Interviewer: The target is a DUF2188 domain-containing protein from Erythrobacteraceae, and the binder is a nanobody.
Target sequence: MHQYCLVTRDAGGKQVAEIEFECLSIAGALDKAKTRLRGSKAELYEDGRPVCSMELVAHTGAWLIGSP
Starting binder sequence: EVQLVESGGGLVQTGDSLRLSCAASGSTSDIVDMAWFRQAPGKQRELVARVWSLGRINYADFAKVRFTISRDTAKQTVYLQMSSLRPEDTAVYYCAVTDRFRMYWGQGTQVTVSS

The predicted pose of the binder on its target:
């Protein structure tokens, strides 16, 4: 079980929210993170360590998952 | 690049209190959390406490009652107030700072608690 934190940012890069949850794996954590993002950029942290970046690709509804 | 300066460690007796400080400088606008870890001889480094930029705090179970983490955002400084110290708290305490790319580590400050 790991502690995850999803850090969301506005268009100017300012941190807007810190959303914590627990999951057994990063795959589950990504699933939870995707349901909480609405047209914004975010980063996912596992136990305080940067794991990946997440961004909704405009006009597609697809999520781009990148390295930190 | 982030630079960290730790202070406040030392030799104390069982039951004493100590306050550790860690000041971050350099490229600090992207910091997402500041934390304290500790490592006793022969043991793995373990989280003590973490404070996120918007104020959320995580404590290790052993620290929840006796230790308090706090942050001065204007100074980009994190503190660890340690109370009711015990010999098992003897360790090198490390400041850590995380941005979206990586963790940065201080050099550590020794805390020694004698009986």
């Amino acid at each position: 079980m790991h502690q995850y934190c999803l850090v969301t940012r506005d268009a100017g890069g300012k941190q807007v929210a810190e959303i914590e949850f627990e999951c057994l794996s990063i795959a589950g954590a990504l699933d939870k993170a995707k349901t909480r993002l609405r047209g914004s950029k975010a980063e996912l942290y596992e136990d305080g360590r940067p794991v990946c970046s997440m961004e909704l690709v405009a006009h597609t509804g697809a999520w781009l998952i990148g390295s930190p | 690049e982030v630079q960290l300066v730790e202070s406040g460690g030392g030799l104390v007796q069982t039951g004493d209190s100590l306050r550790l400080s860690c000041a971050a400088s350099g490229s600090t606008s992207d910091i997402v959390d500041m934390a304290w870890f500790r490592q006793a001889p022969g043991k793995q480094r373990e989280l003590v406490a973490r404070v996120w930029s918007l104020g959320r705090i995580n404590y290790a179970d052993f620290a929840k009652v006796r230790f308090t983490i706090s942050r001065d955002t204007a100074k980009q400084t994190v503190y660890l107030q340690m109370s009711s110290l015990r010999p098992e708290d003897t360790a090198v305490y490390y400041c850590a700072v995380t941005d979206r790319f990586r963790m940065y580590w201080g050099q550590g400050t020794q805390v020694t608690v004698s009986s």
Every structure and every binding effect discussed here is computed from models, and none has been tested at the bench. The first variant is S29D + S53N. What do the old residues do?

Designer: Numbers run straight along each chain. S29, in the binder's CDR1, has no steady contact with the target. S53, in CDR2, uses its backbone to hydrogen-bond the target's E18. The variant is predicted to strengthen binding, so it becomes the current lead. N53 keeps that backbone bond, and its side chain adds a hydrogen bond to the target's Q15 and packs against it. Asparagine's larger polar side chain probably helps here, but D29 still touches nothing steadily, and the two substitutions are not separated.

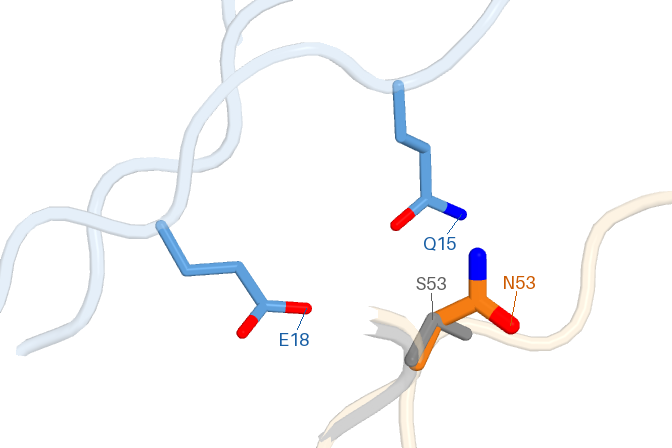
S53N in close-up, with the old side chain in gray, the new one in orange and the target's Q15 and E18 in blue. Each close-up shows one of several predicted models, with close polar atoms joined by dashes; a bond that most other predictions lack is treated as absent in the text.

Interviewer: Next is W52Y, also in CDR2. What does the tryptophan touch?

Designer: In the current lead, W52 lies against the target's C5, E18, Y45 and G48, and hydrogen-bonds E20. The variant is far inferior by the score, and the current lead stays. The model finds no placement for Y52 that can be trusted, so its contacts can't be read. Tyrosine is aromatic too, but smaller, so it probably can't cover the same surface.

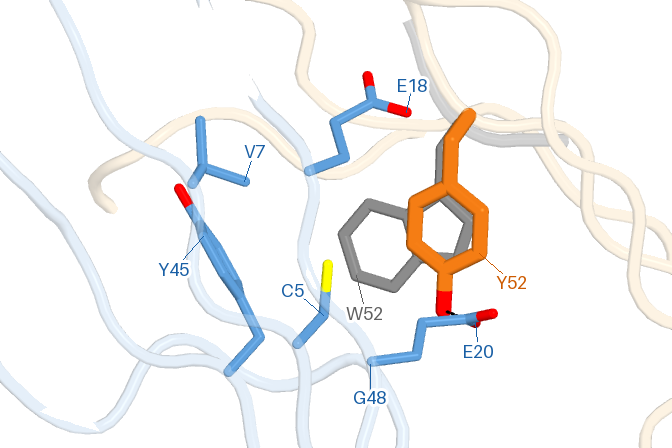
W52Y in close-up, with the target's C5, V7, E18, E20, Y45 and G48.

Interviewer: R100Y moves to CDR3. What is the arginine's role?

Designer: R100 packs against the target's E43, placing a positive charge beside a negative one. Predicted binding is much weaker with tyrosine, and R100 is kept. The modelled complex is too uncertain to show what Y100 would touch. The likely cost is the lost positive charge, which tyrosine cannot replace next to E43.

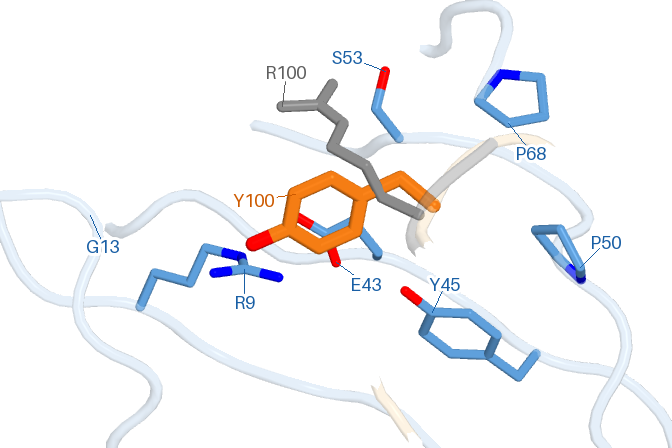
R100Y laid onto the earlier design's pose, with the target's R9, G13, E43, Y45, P50, S53 and P68.

Interviewer: The next variant pairs R50N in CDR2 with R102A in CDR3. What do those two arginines contribute?

Designer: Unequal amounts. The side chain of R50 hydrogen-bonds the backbone of the target's D47 and packs against G48, while R102 only grazes P50. Together the substitutions underperform badly in silico, and the current lead is unchanged. No reliable pose emerges for either new residue. Asparagine is shorter than arginine and may not reach D47, but this variant alone can't say which substitution does the damage.

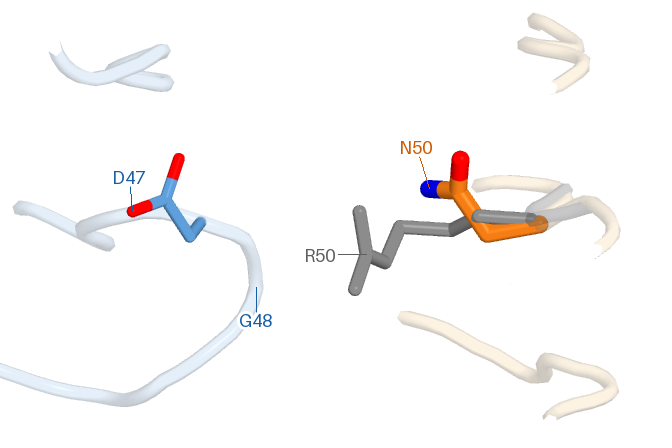
R50N laid onto the earlier design's pose, with the target's D47 and G48.

Interviewer: N53S + L54N changes two neighbours in CDR2. What is there now?

Designer: N53 has the Q15 and E18 contacts gained earlier. L54 packs against the target's V16, A17 and E18, and its backbone hydrogen-bonds E18. This variant is predicted to weaken binding severely, so both residues stay. The new contacts are unresolved. N53S only restores the starting residue, so L54N, which puts a polar side chain where a greasy one packs, is the likelier problem, though the pair doesn't prove it.

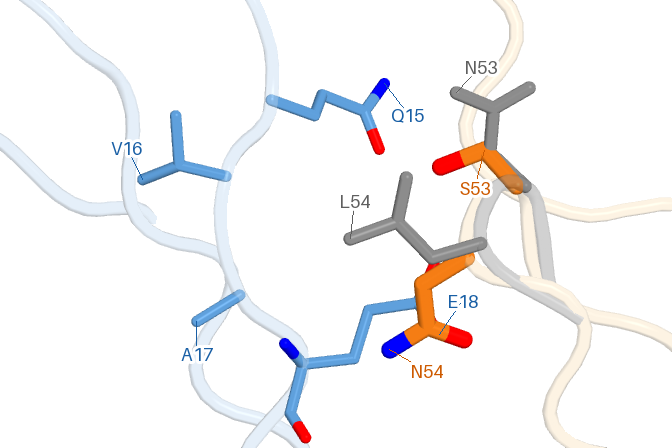
L54N and N53S laid onto the earlier design's pose, with the target's Q15, V16, A17 and E18.

Interviewer: Now three at once: V32D in CDR1, L54R in CDR2 and F101I in CDR3.

Designer: All three old residues are hydrophobic. V32 packs against the target's Y45, L54 against V16, A17 and E18, and F101 against P68. By the score the variant is far inferior, and the current lead carries on. The model gives no dependable view of the replacements. Two of them put a charge where a greasy side chain was packing, which is a plausible cause, but the three effects can't be told apart.

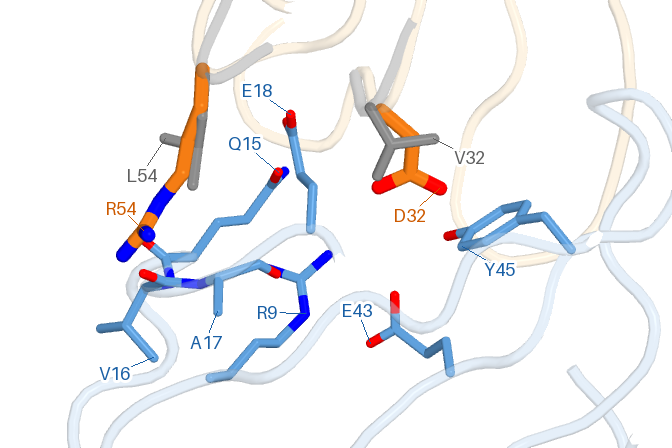
L54R and V32D laid onto the earlier design's pose, with the target's R9, Q15, V16, A17, E18, E43 and Y45.

Interviewer: V32L + R56I keeps position 32 hydrophobic but changes the arginine in CDR2. What does R56 do?

Designer: R56 packs against the target's E20 and forms a salt bridge with it, while V32 still sits on Y45. Predicted binding drops sharply, and neither substitution is adopted. Again, the pose is too unsure to list new contacts. Isoleucine carries no charge, so the salt bridge with E20 must go, and that probably hurts. Whether the larger leucine at 32 also does harm stays open.

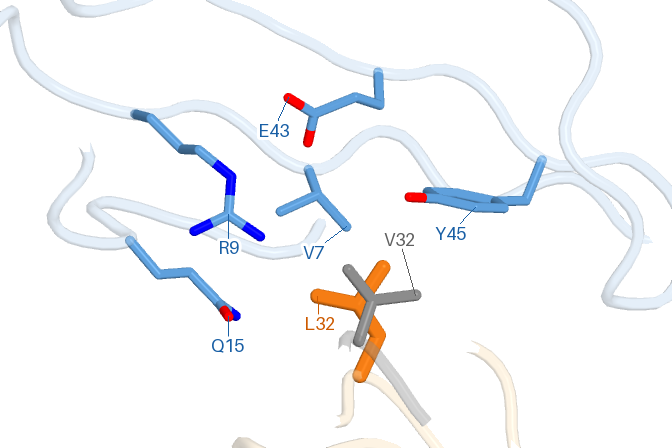
V32L in close-up, with the target's V7, R9, Q15, E43 and Y45.

Interviewer: T98S + F101L makes two modest changes in CDR3. What do those residues hold?

Designer: T98 packs against the target's Y45 and P50, and its side chain hydrogen-bonds the backbone of G48. F101 rests on P68. The variant underperforms in silico, by a plain margin rather than a collapse, and the current lead remains. Its new contacts can't be read with confidence. Both replacements are smaller, so lost packing is a reasonable guess, with no way to divide the blame.

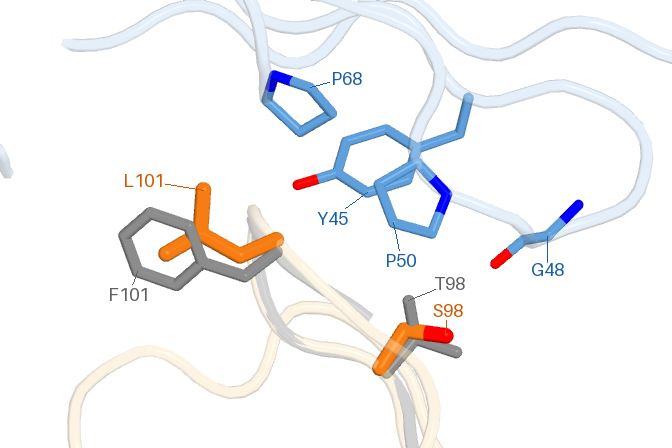
T98S and F101L laid onto the earlier design's pose, with the target's Y45, G48, P50 and P68.

Interviewer: L54E tests position 54 by itself. What happens?

Designer: The leucine's packing on the target's V16, A17 and E18 is at stake, along with its backbone bond to E18. Glutamate is predicted to weaken binding drastically, so L54 stays. No trustworthy pose comes back. With nothing else changed, the loss belongs to this substitution. It swaps a greasy side chain for a negative one close to the target's own negative E18, which probably repels it.

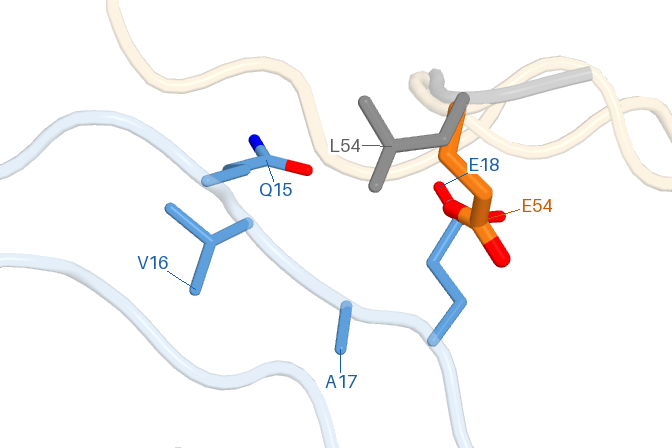
L54E laid onto the earlier design's pose, with the target's Q15, V16, A17 and E18.

Interviewer: V32H + W52R + L54K puts polar or charged residues at three positions. How does it compare?

Designer: V32 packs on the target's Y45, W52 covers C5, E18, Y45 and G48 while bonding E20, and L54 packs on V16, A17 and E18. The variant is much weaker in predicted binding than the current lead, which is retained. Where the new side chains would settle is unclear. Arginine and lysine could in principle attract the target's acidic residues, but that apparently doesn't make up for the lost hydrophobic packing. The individual shares are unknown.

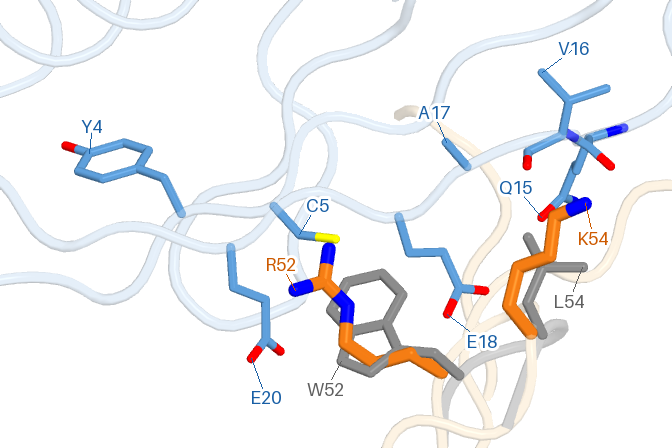
W52R and L54K laid onto the earlier design's pose, with the target's Y4, C5, Q15, V16, A17, E18 and E20.

Interviewer: D33L + R102A + M103Q combines one CDR1 change with two in CDR3. What do the old residues touch?

Designer: Little, mostly. D33 just reaches the target's G48, R102 just reaches P50, and M103 packs against R49. This variant outperforms in silico and becomes the current lead. L33 now packs on G48, A102 still only skims P50, and Q103 lies loosely near G48, R49 and P50. Elsewhere, R50 gains a hydrogen bond to the target's Q3, while F101 loses its packing on P68. The firmer contact at 33 may help, but no substitution earns sole credit. R102A is evidently tolerated in this company, which shifts suspicion for the earlier R50N + R102A failure towards R50N.

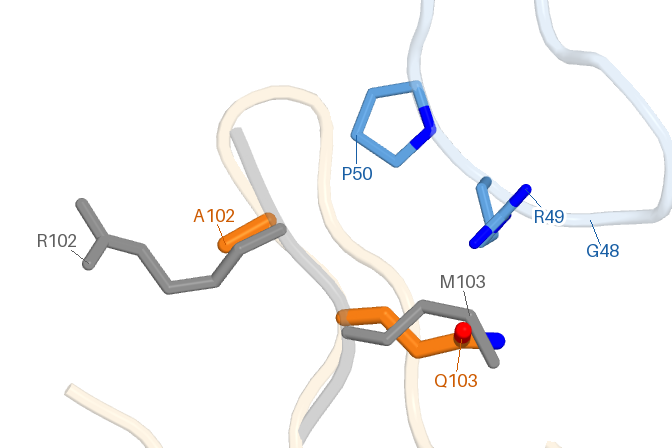
M103Q and R102A in close-up, with the target's G48, R49 and P50.

Interviewer: L33N then revisits that CDR1 position. Does a polar residue suit it?

Designer: L33 packs on the target's G48. Asparagine is superior by the score, and the current lead now carries N33. Its side chain hydrogen-bonds the backbone of G48. R50 packs on G48 again but gives up its bond to Q3. Since this is a single substitution, the predicted gain is its own, and the likely reason is that a polar side chain can satisfy the exposed backbone there.

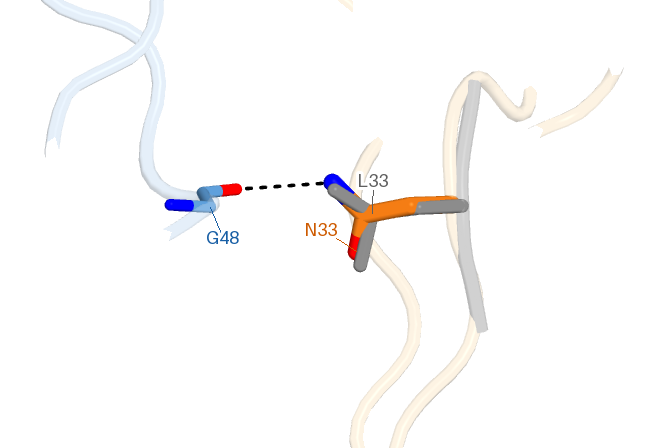
L33N in close-up, with the target's G48.

Interviewer: D99S, in CDR3, removes a negative charge. What is D99 doing?

Designer: Very little directly: it comes only marginally near the target's Y45 and P50. Even so, predicted binding is weaker with serine, and D99 stays. S99 has the same marginal contacts, so they don't explain the result.

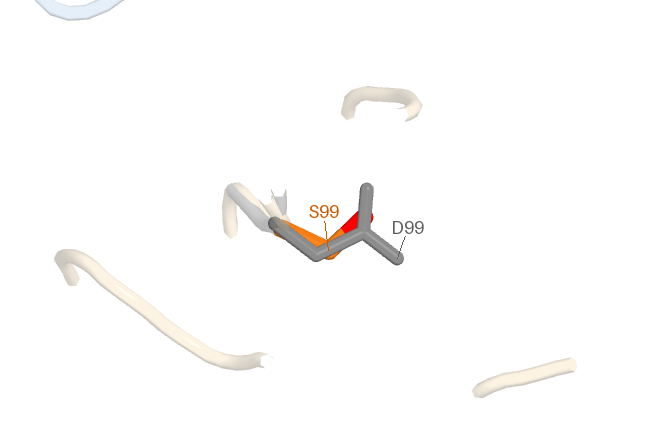
D99S in close-up, where no target residue is close enough to be drawn.

Interviewer: L54T puts a small, partly polar residue at 54. How does it fare?

Designer: In the current lead, L54 packs on the target's Q15, V16, A17 and E18, with its backbone bonded to E18. Threonine is far weaker in predicted binding, so leucine remains. This time the new contacts are visible: T54 hydrogen-bonds and packs on E18, but loses Q15, V16 and A17. Its neighbour N53 loses its packing on Q15 and its backbone bond to E18. R56 trades its bond to E18's backbone for a salt bridge with E18. The smaller side chain probably leaves too much hydrophobic surface uncovered.

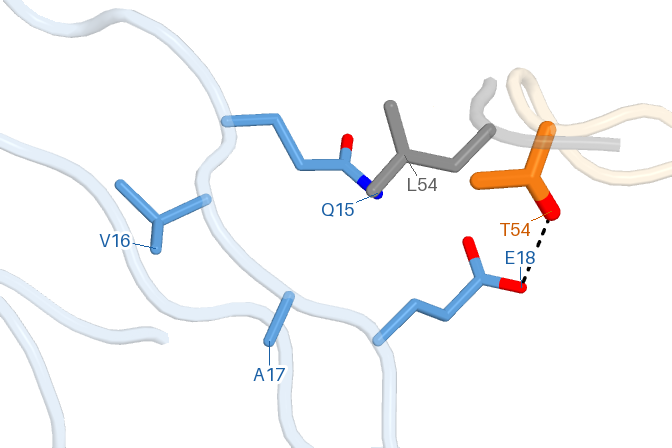
L54T in close-up, with the target's Q15, V16, A17 and E18.

Interviewer: N58T is at the far end of CDR2. What does N58 hold?

Designer: A hydrogen bond to the target's E20. Threonine is predicted to weaken binding, and the current lead keeps N58. T58 merely brushes Q3 and E20, without that bond. Its shorter side chain may not reach, and the lost bond is the likely cost.

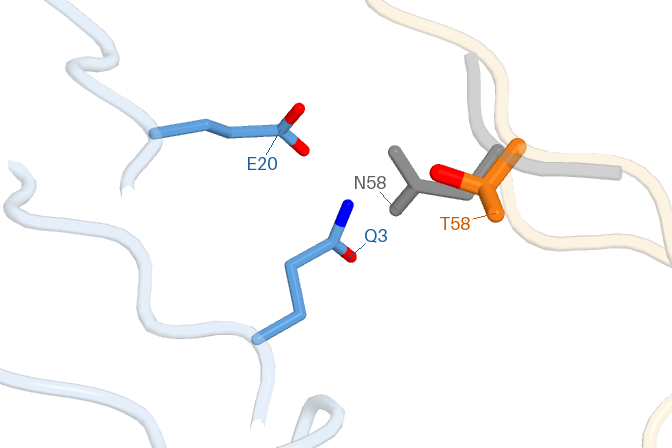
N58T in close-up, with the target's Q3 and E20.

Interviewer: N53Y + R56N + D99M changes three positions together. What do they hold, and what follows?

Designer: N53 bonds and packs on the target's Q15, with a backbone bond to E18. R56 bonds E18's backbone and forms a salt bridge with E20, and D99 sits at the edge of Y45 and P50. The variant is far inferior by the score, and the current lead stands. Y53 keeps its packing and backbone bond but loses the side-chain bond to Q15. N56 still hydrogen-bonds both E18 and E20, without the salt bridge. M99 is only near Y45. L54 loses Q15, and T98 loses its G48 bond and its packing on P50. The missing charge pair at 56 probably matters, but the three causes stay tangled.

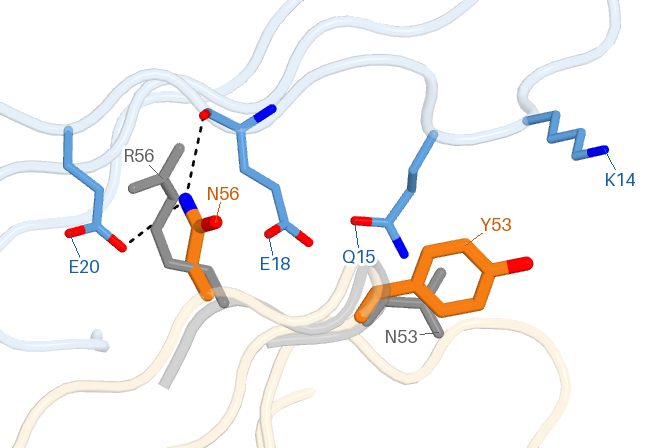
R56N and N53Y in close-up, with the target's K14, Q15, E18 and E20.

Interviewer: Which design is best overall, then?

Designer: The one that took its last change at L33N. Compared with the start it carries S29D, S53N, D33N, R102A and M103Q, and its predicted binding is far stronger.
Final binder sequence: EVQLVESGGGLVQTGDSLRLSCAASGSTDDIVNMAWFRQAPGKQRELVARVWNLGRINYADFAKVRFTISRDTAKQTVYLQMSSLRPEDTAVYYCAVTDRFAQYWGQGTQVTVSS

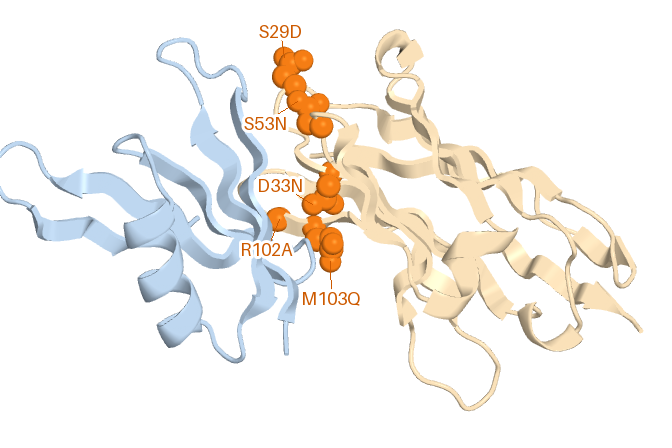
The whole final complex, with the target in pale blue, the binder in pale orange and the side chains that differ from the start as orange spheres.

Interviewer: What does this target want from a binder?

Designer: The predictions favor a hydrophobic centre ringed by polar and positive side chains. Position 54 is the clearest case: it wants leucine against the target's V16 and A17. Glutamate and threonine each fail there alone, and asparagine, arginine and lysine sit in failed combinations. Position 52 wants tryptophan's full breadth, since even tyrosine falls far short.

Around that centre, the target's acidic residues favor R100 beside E43 and, less certainly, R56 beside E20. N58 appears to earn its place by bonding E20. Exposed backbone at D47 and G48 suits side chains that hydrogen-bond: N33 is supported by a single substitution, R50 only by inference. N53 looks useful against Q15, though it arrived together with S29D.

Some positions are less settled. V32, T98 and F101 were changed only in combinations that lost, so keeping them is the cautious choice. D99 is worth keeping for reasons the contacts don't show. The separate effects of D29, A102 and Q103 are unknown. What to avoid is polar, charged or undersized side chains at 54, a smaller aromatic at 52, and loss of the positive charge at 100.